A tryptophan on a loop, beside helices bearing glutamates and hydrophobic side chains, was the landmark of this site on a putative chaperone protein from Escherichia coli. The binder was an antibody Fv. All structures and binding effects described here were predicted, and none was measured.

Target sequence: MGQGDAMYELGKYYLTNNDDPENNAEAIQWLTGAAQRGRIEAIFLLAEMYLYGTKDIAKDENHALHWYEKATRLGSTEAQHQTAAMYAQGTGTKIDNKQAWMWLTIAGNNNPWIEKDALRCLMSEQDIQDAEQTAANCKRLLRI

Starting design: VH: EVQLVESGGGLVQPKGSLKLSCAASGFTFKTDWMNWVRQAPGKGLEWVARIQNLQNLAVTYYADSVKDRFTISRDDSQSMLYLQMNNLKTEDTAMYYCVRVYPDYWGQGTSVTVSS VL: DIQMTQSPASLSASVGETVTITCRASGNVYYRFAWFQQKQGKSPQLLVYNILILADGVPSRFSGSGSGTQYSLKINSLQPEDFGSYYCQHYNFKPLTFGGGTKLEIK

Folding the sequences together gives this model.
Amino acid sequence: MGQGDAMYELGKYYLTNNDDPENNAEAIQWLTGAAQRGRIEAIFLLAEMYLYGTKDIAKDENHALHWYEKATRLGSTEAQHQTAAMYAQGTGTKIDNKQAWMWLTIAGNNNPWIEKDALRCLMSEQDIQDAEQTAANCKRLLRI
Amino acid sequence: EVQLVESGGGLVQPKGSLKLSCAASGFTFKTDWMNWVRQAPGKGLEWVARIQNLQNLAVTYYADSVKDRFTISRDDSQSMLYLQMNNLKTEDTAMYYCVRVYPDYWGQGTSVTVSS
Amino acid sequence: DIQMTQSPASLSASVGETVTITCRASGNVYYRFAWFQQKQGKSPQLLVYNILILADGVPSRFSGSGSGTQYSLKINSLQPEDFGSYYCQHYNFKPLTFGGGTKLEIK
């Protein structure tokens, strides 16, 4: 079992054994370590906890976006859709329709949270061209 | 404290109409996607409709069973969700819940009975 | 759309027993999977979200698990207040869908 895998299993253990208030802080610590090592499941759990908050984590949409962007760059299609939605909505960031368009282009136009055609109504043709060029460059550089 | 309070249910005859309301409080309503879910007496839960936030142009989705008869809408300035139900059928008889997805919050429901 | 196949449809157990309810999704729900308890005459109440995280106030005798398309809710040492109906639900990007429910009755 790799170090990131062991950290993820420890984080899950503390999340599911939350009788002790300190267990949630312990879970966050282990999940953060696994997420830093690129364990996708840990990134998602941690990002979701920041996105909506828990009794022990204050809602922090910017921090959630940080983690979703890490999974996005690792090639997670769901994270790419989530990141696109966050940029289109201004969740954890200023609204950035070009970033939203870029990630929808990479992930595919089946995001149930936003529609590419709806975004087109909010963008100039130049914005679309810029975002398409950035998407092509990102695919090449990240080999995704 | 998150609260969702449904109203507007009642007894109506087939082919009649009703408009359900849901008053939301305790969260930033305008950024959330909202849903209606129903439960027929003695039956399971059935999703009815969803409306996305205004930044996503308030796109709507409907279950096939209610498409073209029901209209979901929202008023972000008043934190209100609506369900306009037209051409009602007896199979629309159910408890109707206003639902915010994640962390999944449900109202107490409003009862709709469609009967001759 | 993602279909949720929940089993069993009904279950009888005694106080103190351990039970497991399962749910199969027809596609990947990407960690957005929840379990709900519904007492007669009440709205559904969240028990577990994101597969394994207990909602506030839910006792640790409840636990969720699963991955991919297979998910389980385990209730250890059943208490009288645990009897009622249980539903699985996904809330991934697709329209919401629910399992058919499991009625947990006292033996």
């Amino acid at each position: 079992m790799g170090q990131g895998d062991a950290m993820y299993e420890l984080g899950k253990y503390y999340l599911t054994n939350n009788d002790d208030p300190e267990n949630n802080a312990e879970a966050i610590q282990w999940l953060t370590g696994a997420a830093q090592r690129g364990r996708i499941e840990a990134i998602f759990l941690l990002a979701e906890m920041y996105l909506y908050g828990t009794k022990d984590i204050a809602k922090d949409e910017n921090h959630a976006l940080h983690w979703y962007e890490k999974a996005t760059r690792l090639g997670s299609t769901e994270a790419q859709h989530q990141t696109a939605a966050m940029y289109a909505q201004g969740t954890g960031t200023k609204i950035d329709n070009k970033q939203a368009w870029m990630w929808l282009t990479i992930a595919g136009n089946n995001n149930p949270w936003i529609e590419k055609d709806a975004l087109r109504c909010l963008m100039s043709e130049q914005d679309i061209q810029d975002a398409e060029q950035t998407a092509a460059n990102c695919k090449r550089l990240l080999r995704i | 404290e998150v609260q969702l309070v449904e109203s507007g249910g009642g007894l109506v005859q087939p082919k009649g109409s009703l408009k359900l309301s849901c008053a939301a409080s305790g969260f930033t309503f305008k950024t959330d996607w909202m849903n209606w879910v129903r439960q027929a007496p003695g039956k399971g839960l059935e999703w009815v409709a969803r409306i996305q936030n205004l930044q996503n142009l308030a796109v709507t989705y409907y279950a096939d069973s209610v498409k073209d008869r029901f209209t979901i809408s929202r008023d972000d300035s008043q934190s209100m969700l609506y369900l306009q139900m037209n051409n009602l059928k007896t199979e629309d008889t159910a408890m109707y819940y206003c639902v915010r997805v994640y962390p999944d919050y449900w109202g107490q429901g409003t009862s709709v009975t469609v009967s001759s | 759309d993602i279909q949720m196949t929940q089993s069993p449809a009904s279950l009888s157990a005694s106080v103190g027993e351990t039970v497991t309810i399962t749910c199969r999704a027809s596609g990947n729900v990407y960690y957005r999977f929840a379990w709900f308890q519904q007492k007669q005459g009440k709205s559904p109440q969240l028990l577990v979200y994101n597969i394994l995280i207990l909602a506030d106030g839910v006792p640790s005798r409840f636990s969720g698990s699963g991955s991919g398309t297979q998910y389980s809710l385990k209730i250890n040492s059943l208490q009288p207040e645990d009897f009622g109906s249980y539903y699985c639900q996904h809330y991934n990007f697709k329209p919401l869908t629910f399992g058919g429910g499991t009625k947990l009755e006292i033996k």

Numbering runs sequentially along each chain, not by an antibody scheme. Binder residues are marked heavy or light, and all others are the target's. Initially, heavy Trp33, light Arg32 and light Phe93 gathered around that tryptophan, Trp113. Each round was compared with the parent sequence, the best design up to that point.

Round 1 changed light tyrosine 31 to phenylalanine and gave a predicted gain. The ring kept its contacts with Glu41 and Phe44 and added Leu45, while heavy Arg50 gained a hydrogen bond to the Pro112 backbone. Dropping the hydroxyl probably suited this partly hydrophobic patch. The variant became the parent sequence.

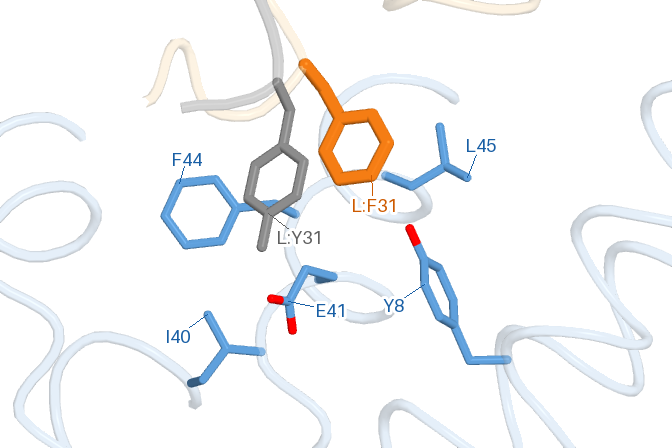
Light tyrosine 31 to phenylalanine near Glu41, Phe44 and Leu45, with the old side chain gray, the new one orange and target residues blue. The close-ups each come from a single predicted structure, whose polar contacts are dashed; the text counts only contacts that most of the models share.

Round 2 combined heavy glutamine 55 to leucine, heavy leucine 57 to tyrosine, light tyrosine 30 to histidine and light arginine 32 to leucine, and was predicted to bind far worse. The complex could not be modelled reliably. Leucine could not have replaced light Arg32's salt bridge to Glu48 or its hydrogen bonds to Tyr68 and Gln82, though the other edits may have contributed.

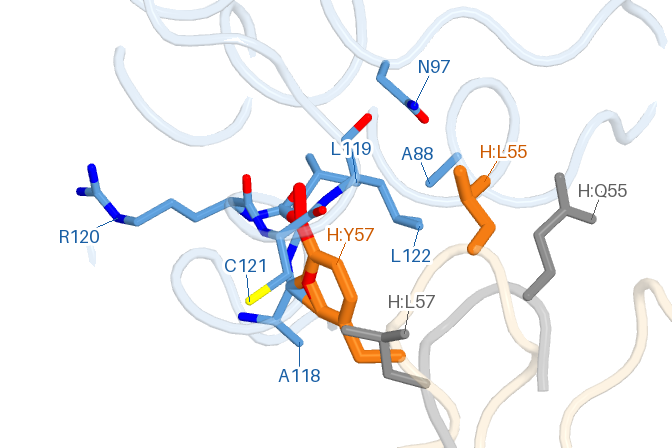
Heavy leucine 57 to tyrosine and glutamine 55 to leucine, near Ala88, Ala118 and Cys121.

In round 3, light isoleucine 53 to phenylalanine, asparagine 92 to isoleucine and phenylalanine 93 to isoleucine produced a large predicted loss. The old residues had touched Met49, Trp113 and Pro112, respectively, and light Asn92 had hydrogen-bonded to Glu78. With the new placement uncertain, the cause stayed open.

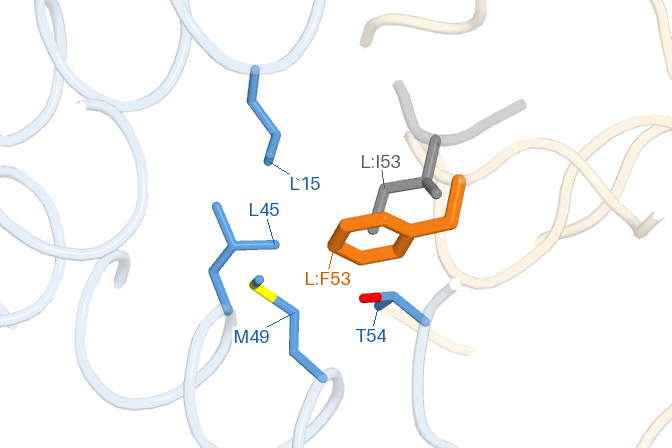
Light isoleucine 53 to phenylalanine, near Leu15, Met49 and Thr54.

Round 4 took light tyrosine 30 to histidine, phenylalanine 31 to arginine, asparagine 92 to arginine and phenylalanine 93 to tyrosine, making a much poorer predicted binder. No dependable arrangement emerged. Arginines might seem suited to Glu41 and Glu78, but the edits also replaced both rings lying against Phe44.

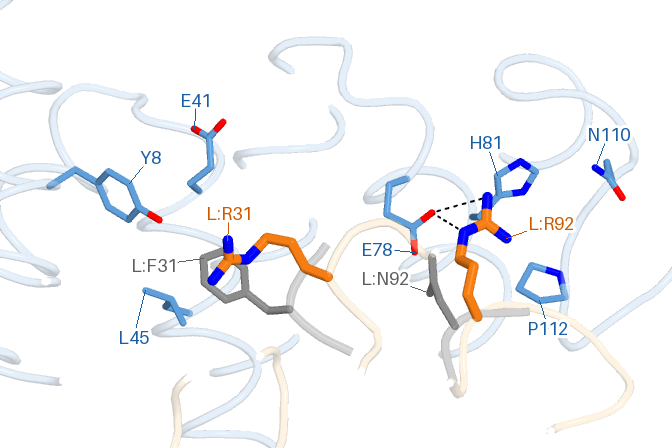
Light phenylalanine 31 to arginine and asparagine 92 to arginine, near Glu41, Leu45 and Glu78.

Light asparagine 92 to methionine, alone in round 5, was expected to hurt. Methionine touched Glu78 and His81 but gave up the hydrogen bond to Glu78 and the contact with Trp113. Light Arg32 also lost its bond to Tyr68. This suggested a preference for a hydrogen-bond donor at light 92.

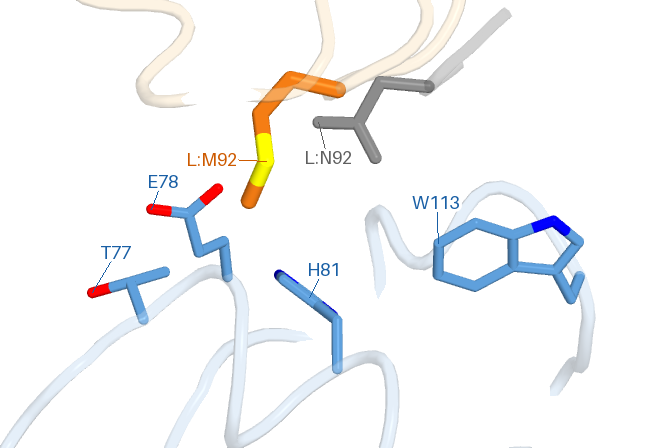
Light asparagine 92 to methionine, near Glu78, His81 and Trp113.

Round 6 brought heavy glutamine 55 to methionine, light leucine 52 to tryptophan and light lysine 94 to valine, which together were predicted to be very harmful. Heavy Gln55 had rested on Ile95, and light Leu52 on Lys12, Leu15 and Thr16. Tryptophan may have been too bulky there, but the model was too uncertain to tell.

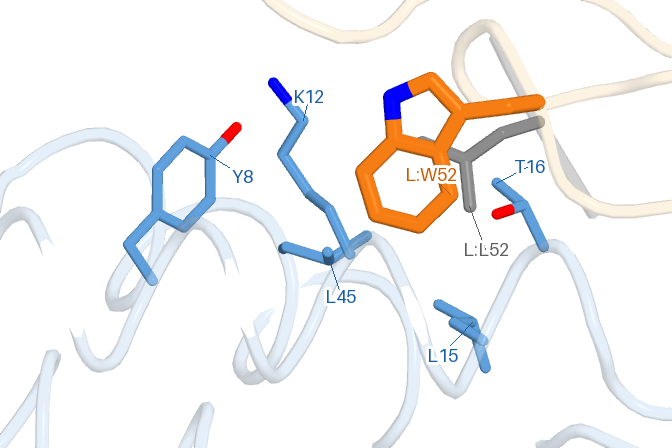
Light leucine 52 to tryptophan, near Lys12, Leu15 and Thr16.

Heavy valine 59 to phenylalanine, with light arginine 32 to leucine, tyrosine 91 to phenylalanine and lysine 94 to arginine, gave a large predicted loss in round 7. The binder found no convincing position. Of the replaced residues, only light Arg32 had done more than graze the target, making its removal the likeliest cause.

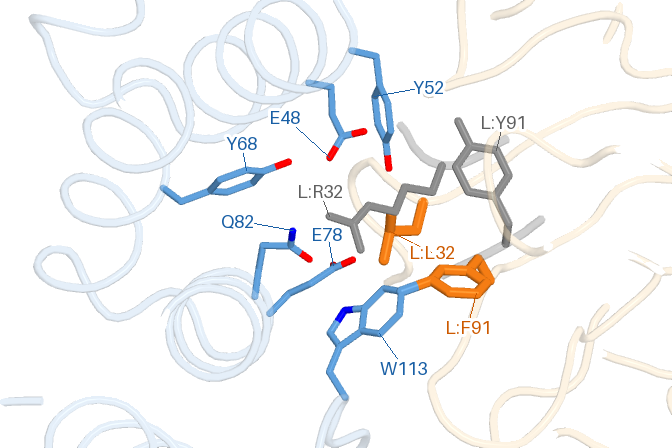
Light arginine 32 to leucine and tyrosine 91 to phenylalanine, near Glu48, Tyr52 and Gln82.

Round 8 joined heavy valine 59 to isoleucine with light phenylalanine 31 to isoleucine, arginine 32 to histidine and asparagine 50 to tyrosine, and was expected to hurt badly. The new contacts could not be trusted. Both light Arg32 and light Asn50 had bonded to Glu48, and histidine, shorter and mostly uncharged, is a doubtful substitute for arginine.

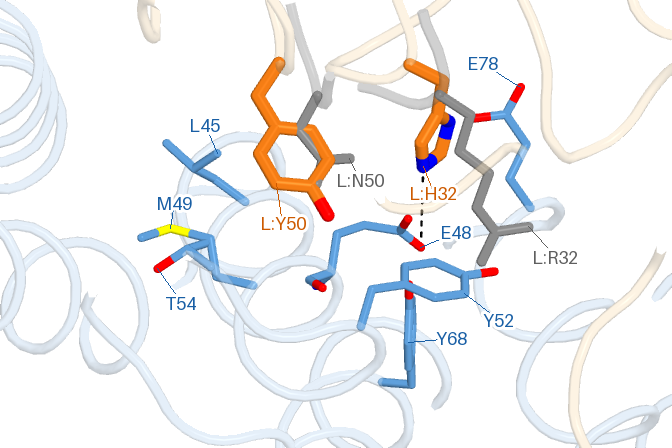
Light arginine 32 to histidine and asparagine 50 to tyrosine, near Glu48, Tyr68 and Glu78.

In round 9, heavy leucine 57 to isoleucine, heavy tyrosine 102 to proline and light phenylalanine 31 to valine gave a large predicted gain. Heavy 57 moved from Ala118 and Cys121 to Leu122, the proline kept contact with the target's Tyr52, and the valine retained Glu41 and Phe44 but lost Leu45. Heavy Leu54 reached Ala88 and Ile114, and the heavy Asn53 backbone bonded to Gln89, while hydrogen bonds to Pro112 and Glu115 disappeared. The heavy loops may have settled more snugly, but no edit could be credited individually. All three entered the parent sequence.

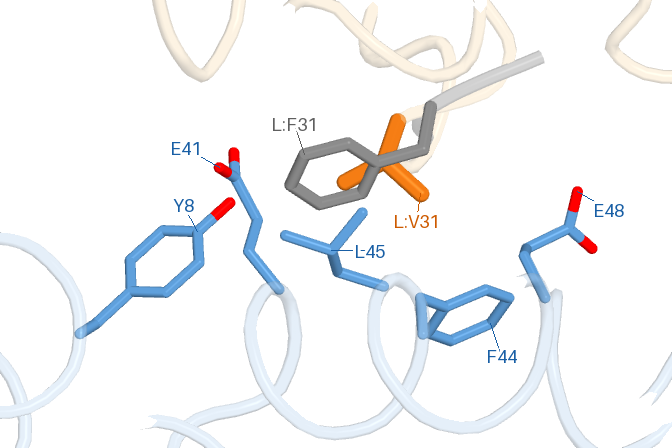
Light phenylalanine 31 to valine, near Glu41, Phe44 and Leu45.

Round 10, with heavy valine 101 to isoleucine, light valine 31 to isoleucine and light arginine 32 to methionine, was predicted to bind much worse. Heavy 101 still only brushed the target's Tyr52, and light 31 exchanged Glu41 for Leu45 and Glu48. Methionine lacked arginine's salt bridges to Glu48 and Glu78 and its hydrogen bond to Gln82, probably the main cost.

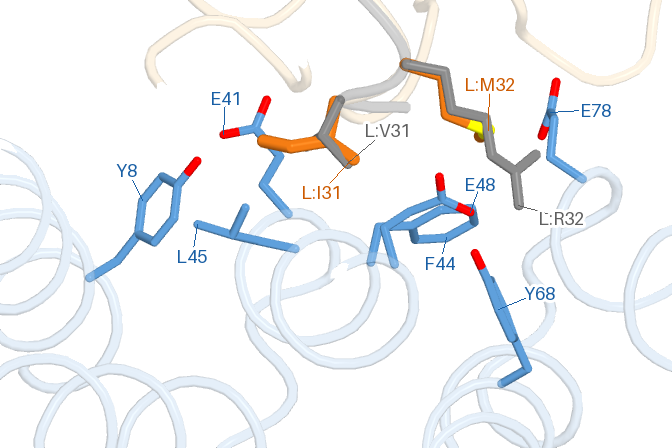
Light arginine 32 to methionine and valine 31 to isoleucine, near Phe44, Glu48 and Glu78.

Light valine 31 to arginine, leucine 52 to tyrosine, phenylalanine 93 to aspartate and lysine 94 to proline made round 11 a poorer predicted binder. The new arginine paired with Glu78, but light Arg32 lost its salt bridge to Glu48. The tyrosine let go of Leu15 and Thr16, the aspartate left Trp113, and the proline made no lasting contact. The new charge pair apparently did not compensate.

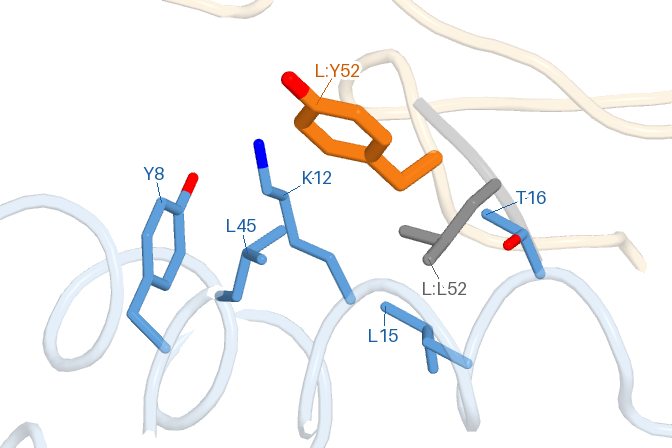
Light leucine 52 to tyrosine, near Lys12, Leu15, Thr16 and Leu45.

Round 12 isolated light leucine 52 to tyrosine, which was predicted to be harmless but no real improvement. Like leucine, the ring lay against Lys12, Leu15, Thr16 and Leu45, so either seemed able to cover this patch. The parent sequence stayed unchanged.

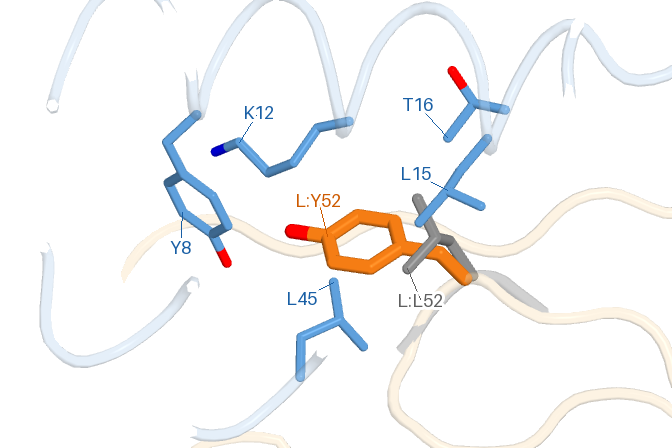
Light leucine 52 to tyrosine, beside Tyr8, Lys12, Leu15 and Thr16.

Light valine 31 to tyrosine brought a predicted loss in round 13. Tyrosine added Leu45 and a hydrogen bond to Tyr8, yet light Tyr30 and light Arg32 both lost Phe44. Together with round 1, this suggested that the hydroxyl-bearing ring fitted poorly here, even when it found a bonding partner.

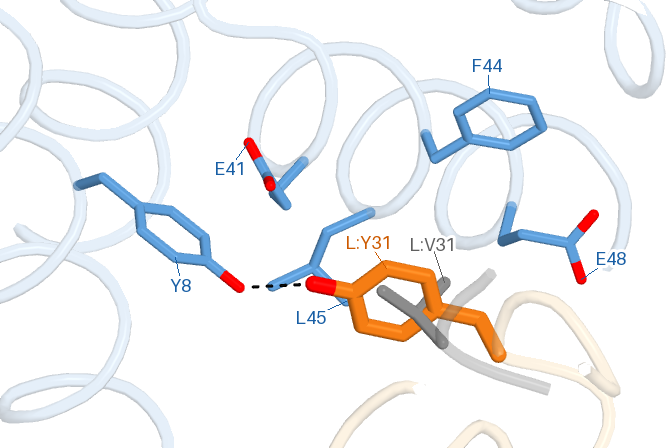
Light valine 31 to tyrosine, near Tyr8, Glu41, Phe44 and Leu45.

Round 14 changed light isoleucine 53 to phenylalanine and left predicted binding about the same. The ring kept Met49 and added Leu15 and Thr54, while light Leu52 lost Leu45, perhaps an even trade. The edit was not retained.

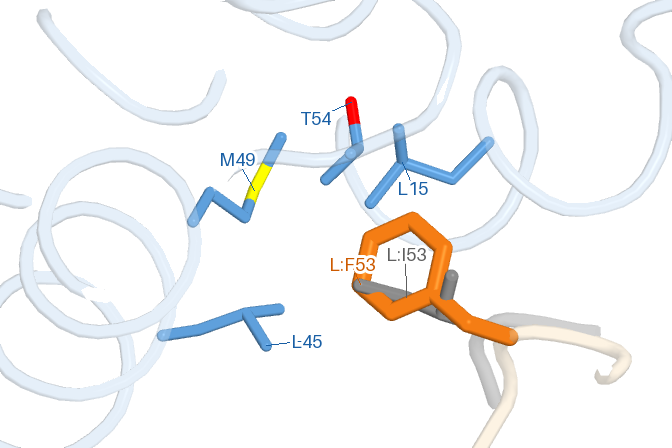
Light isoleucine 53 to phenylalanine, beside Leu15, Leu45, Met49 and Thr54.

By itself in round 15, light arginine 32 to methionine was predicted to be very harmful. Methionine preserved the contacts with Phe44 and Glu48, but the salt bridges and the Gln82 hydrogen bond vanished, as did light Asn50's bond to Glu48. A long side chain was apparently not enough without arginine's charged, hydrogen-donating tip.

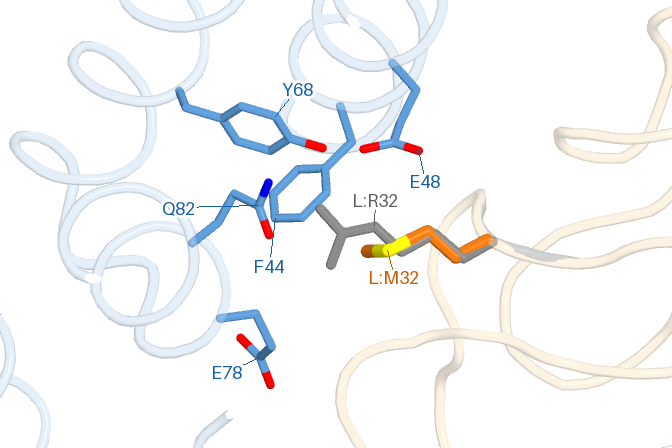
Light arginine 32 to methionine, near Glu48, Glu78 and Gln82.

Round 16 combined light valine 31 to phenylalanine, leucine 52 to tyrosine, asparagine 92 to tyrosine and phenylalanine 93 to glutamine, and was predicted to bind better. Light 31 regained Leu45, light 52 lost Thr16, and light 93 withdrew from Trp113. Where the asparagine had by then only skimmed the target, light Tyr92 lay against Pro112 and Trp113, hydrogen-bonded to Glu78 and bonded through its backbone to Trp113. Light Arg32 lost its Glu78 salt bridge. Light Tyr92 plausibly drove the gain, though it was never tested alone. All four edits passed into the parent sequence.

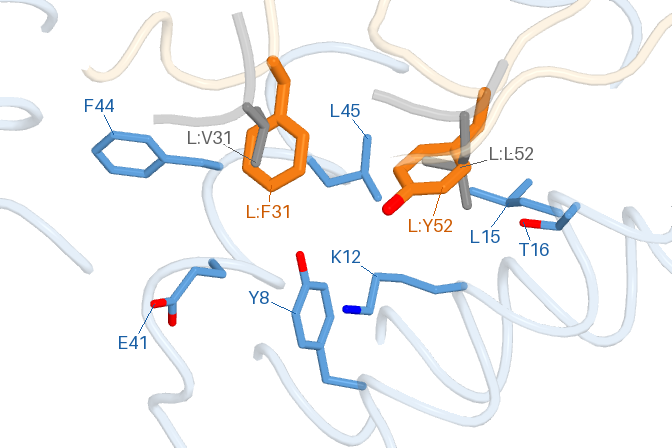
Light leucine 52 to tyrosine and valine 31 to phenylalanine, near Lys12, Leu15, Phe44 and Leu45.

In round 17, heavy arginine 50 to glutamine, with light tyrosine 30 to methionine, tyrosine 52 to glycine and leucine 54 to isoleucine, was expected to hurt. Heavy 50 remained without a stable contact, and light 54 kept Asn18. However, methionine lost Phe44, glycine largely uncovered Lys12, Leu15 and Leu45, and light Tyr92 left Pro112 and Trp113. Reduced hydrophobic contact probably explained the loss.

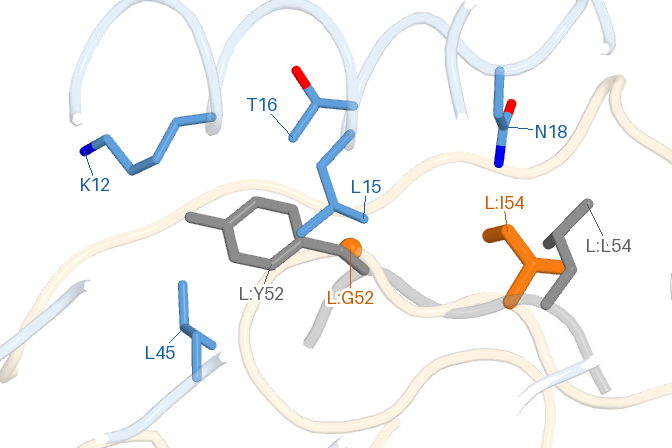
Light tyrosine 52 to glycine and leucine 54 to isoleucine, near Lys12, Leu15 and Asn18.

The round 16 design was the best overall, a far better predicted binder than the start, with a confidently modelled interface. It carried heavy Ile57 and Pro102 and light Phe31, Tyr52, Tyr92 and Gln93.

Final design: VH: EVQLVESGGGLVQPKGSLKLSCAASGFTFKTDWMNWVRQAPGKGLEWVARIQNLQNIAVTYYADSVKDRFTISRDDSQSMLYLQMNNLKTEDTAMYYCVRVPPDYWGQGTSVTVSS VL: DIQMTQSPASLSASVGETVTITCRASGNVYFRFAWFQQKQGKSPQLLVYNIYILADGVPSRFSGSGSGTQYSLKINSLQPEDFGSYYCQHYYQKPLTFGGGTKLEIK

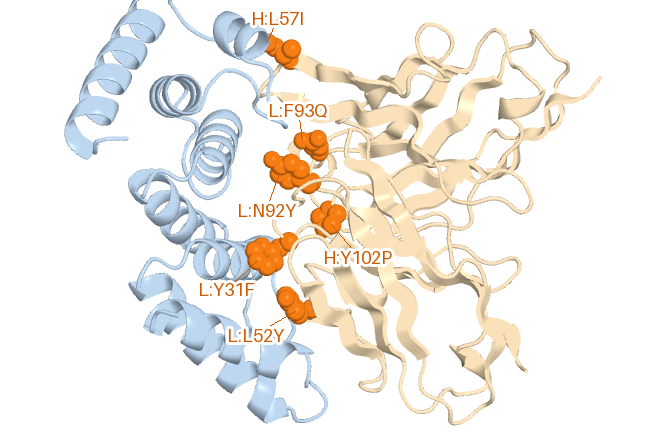
The final complex, with the target pale blue, the binder pale orange and side chains that differ from the start as orange spheres.

Most clearly, the predictions favored arginine at light 32, pairing with Glu48 and bonding to Gln82, with light Asn50 also engaging Glu48. Beside Phe44, they preferred phenylalanine or valine to tyrosine at light 31. Leucine or tyrosine at light 52, and isoleucine or phenylalanine at light 53, suited the surface around Leu15 and Met49. At light 92, the best design used a tyrosine that could both donate a hydrogen bond to Glu78 and cover Trp113.

On the heavy side, the favored arrangement placed heavy Trp33 against Trp113 and Gln89, aliphatic heavy Leu54 and Ile57 against Leu122, heavy Gln55 in hydrogen bonds with Asn97 and the Ala88 backbone, and heavy Pro102 against the target's Tyr52. The predictions argued against replacing light Arg32, putting methionine at light 92 and, less certainly, placing arginine at light 31 or stripping the side chain from light 52.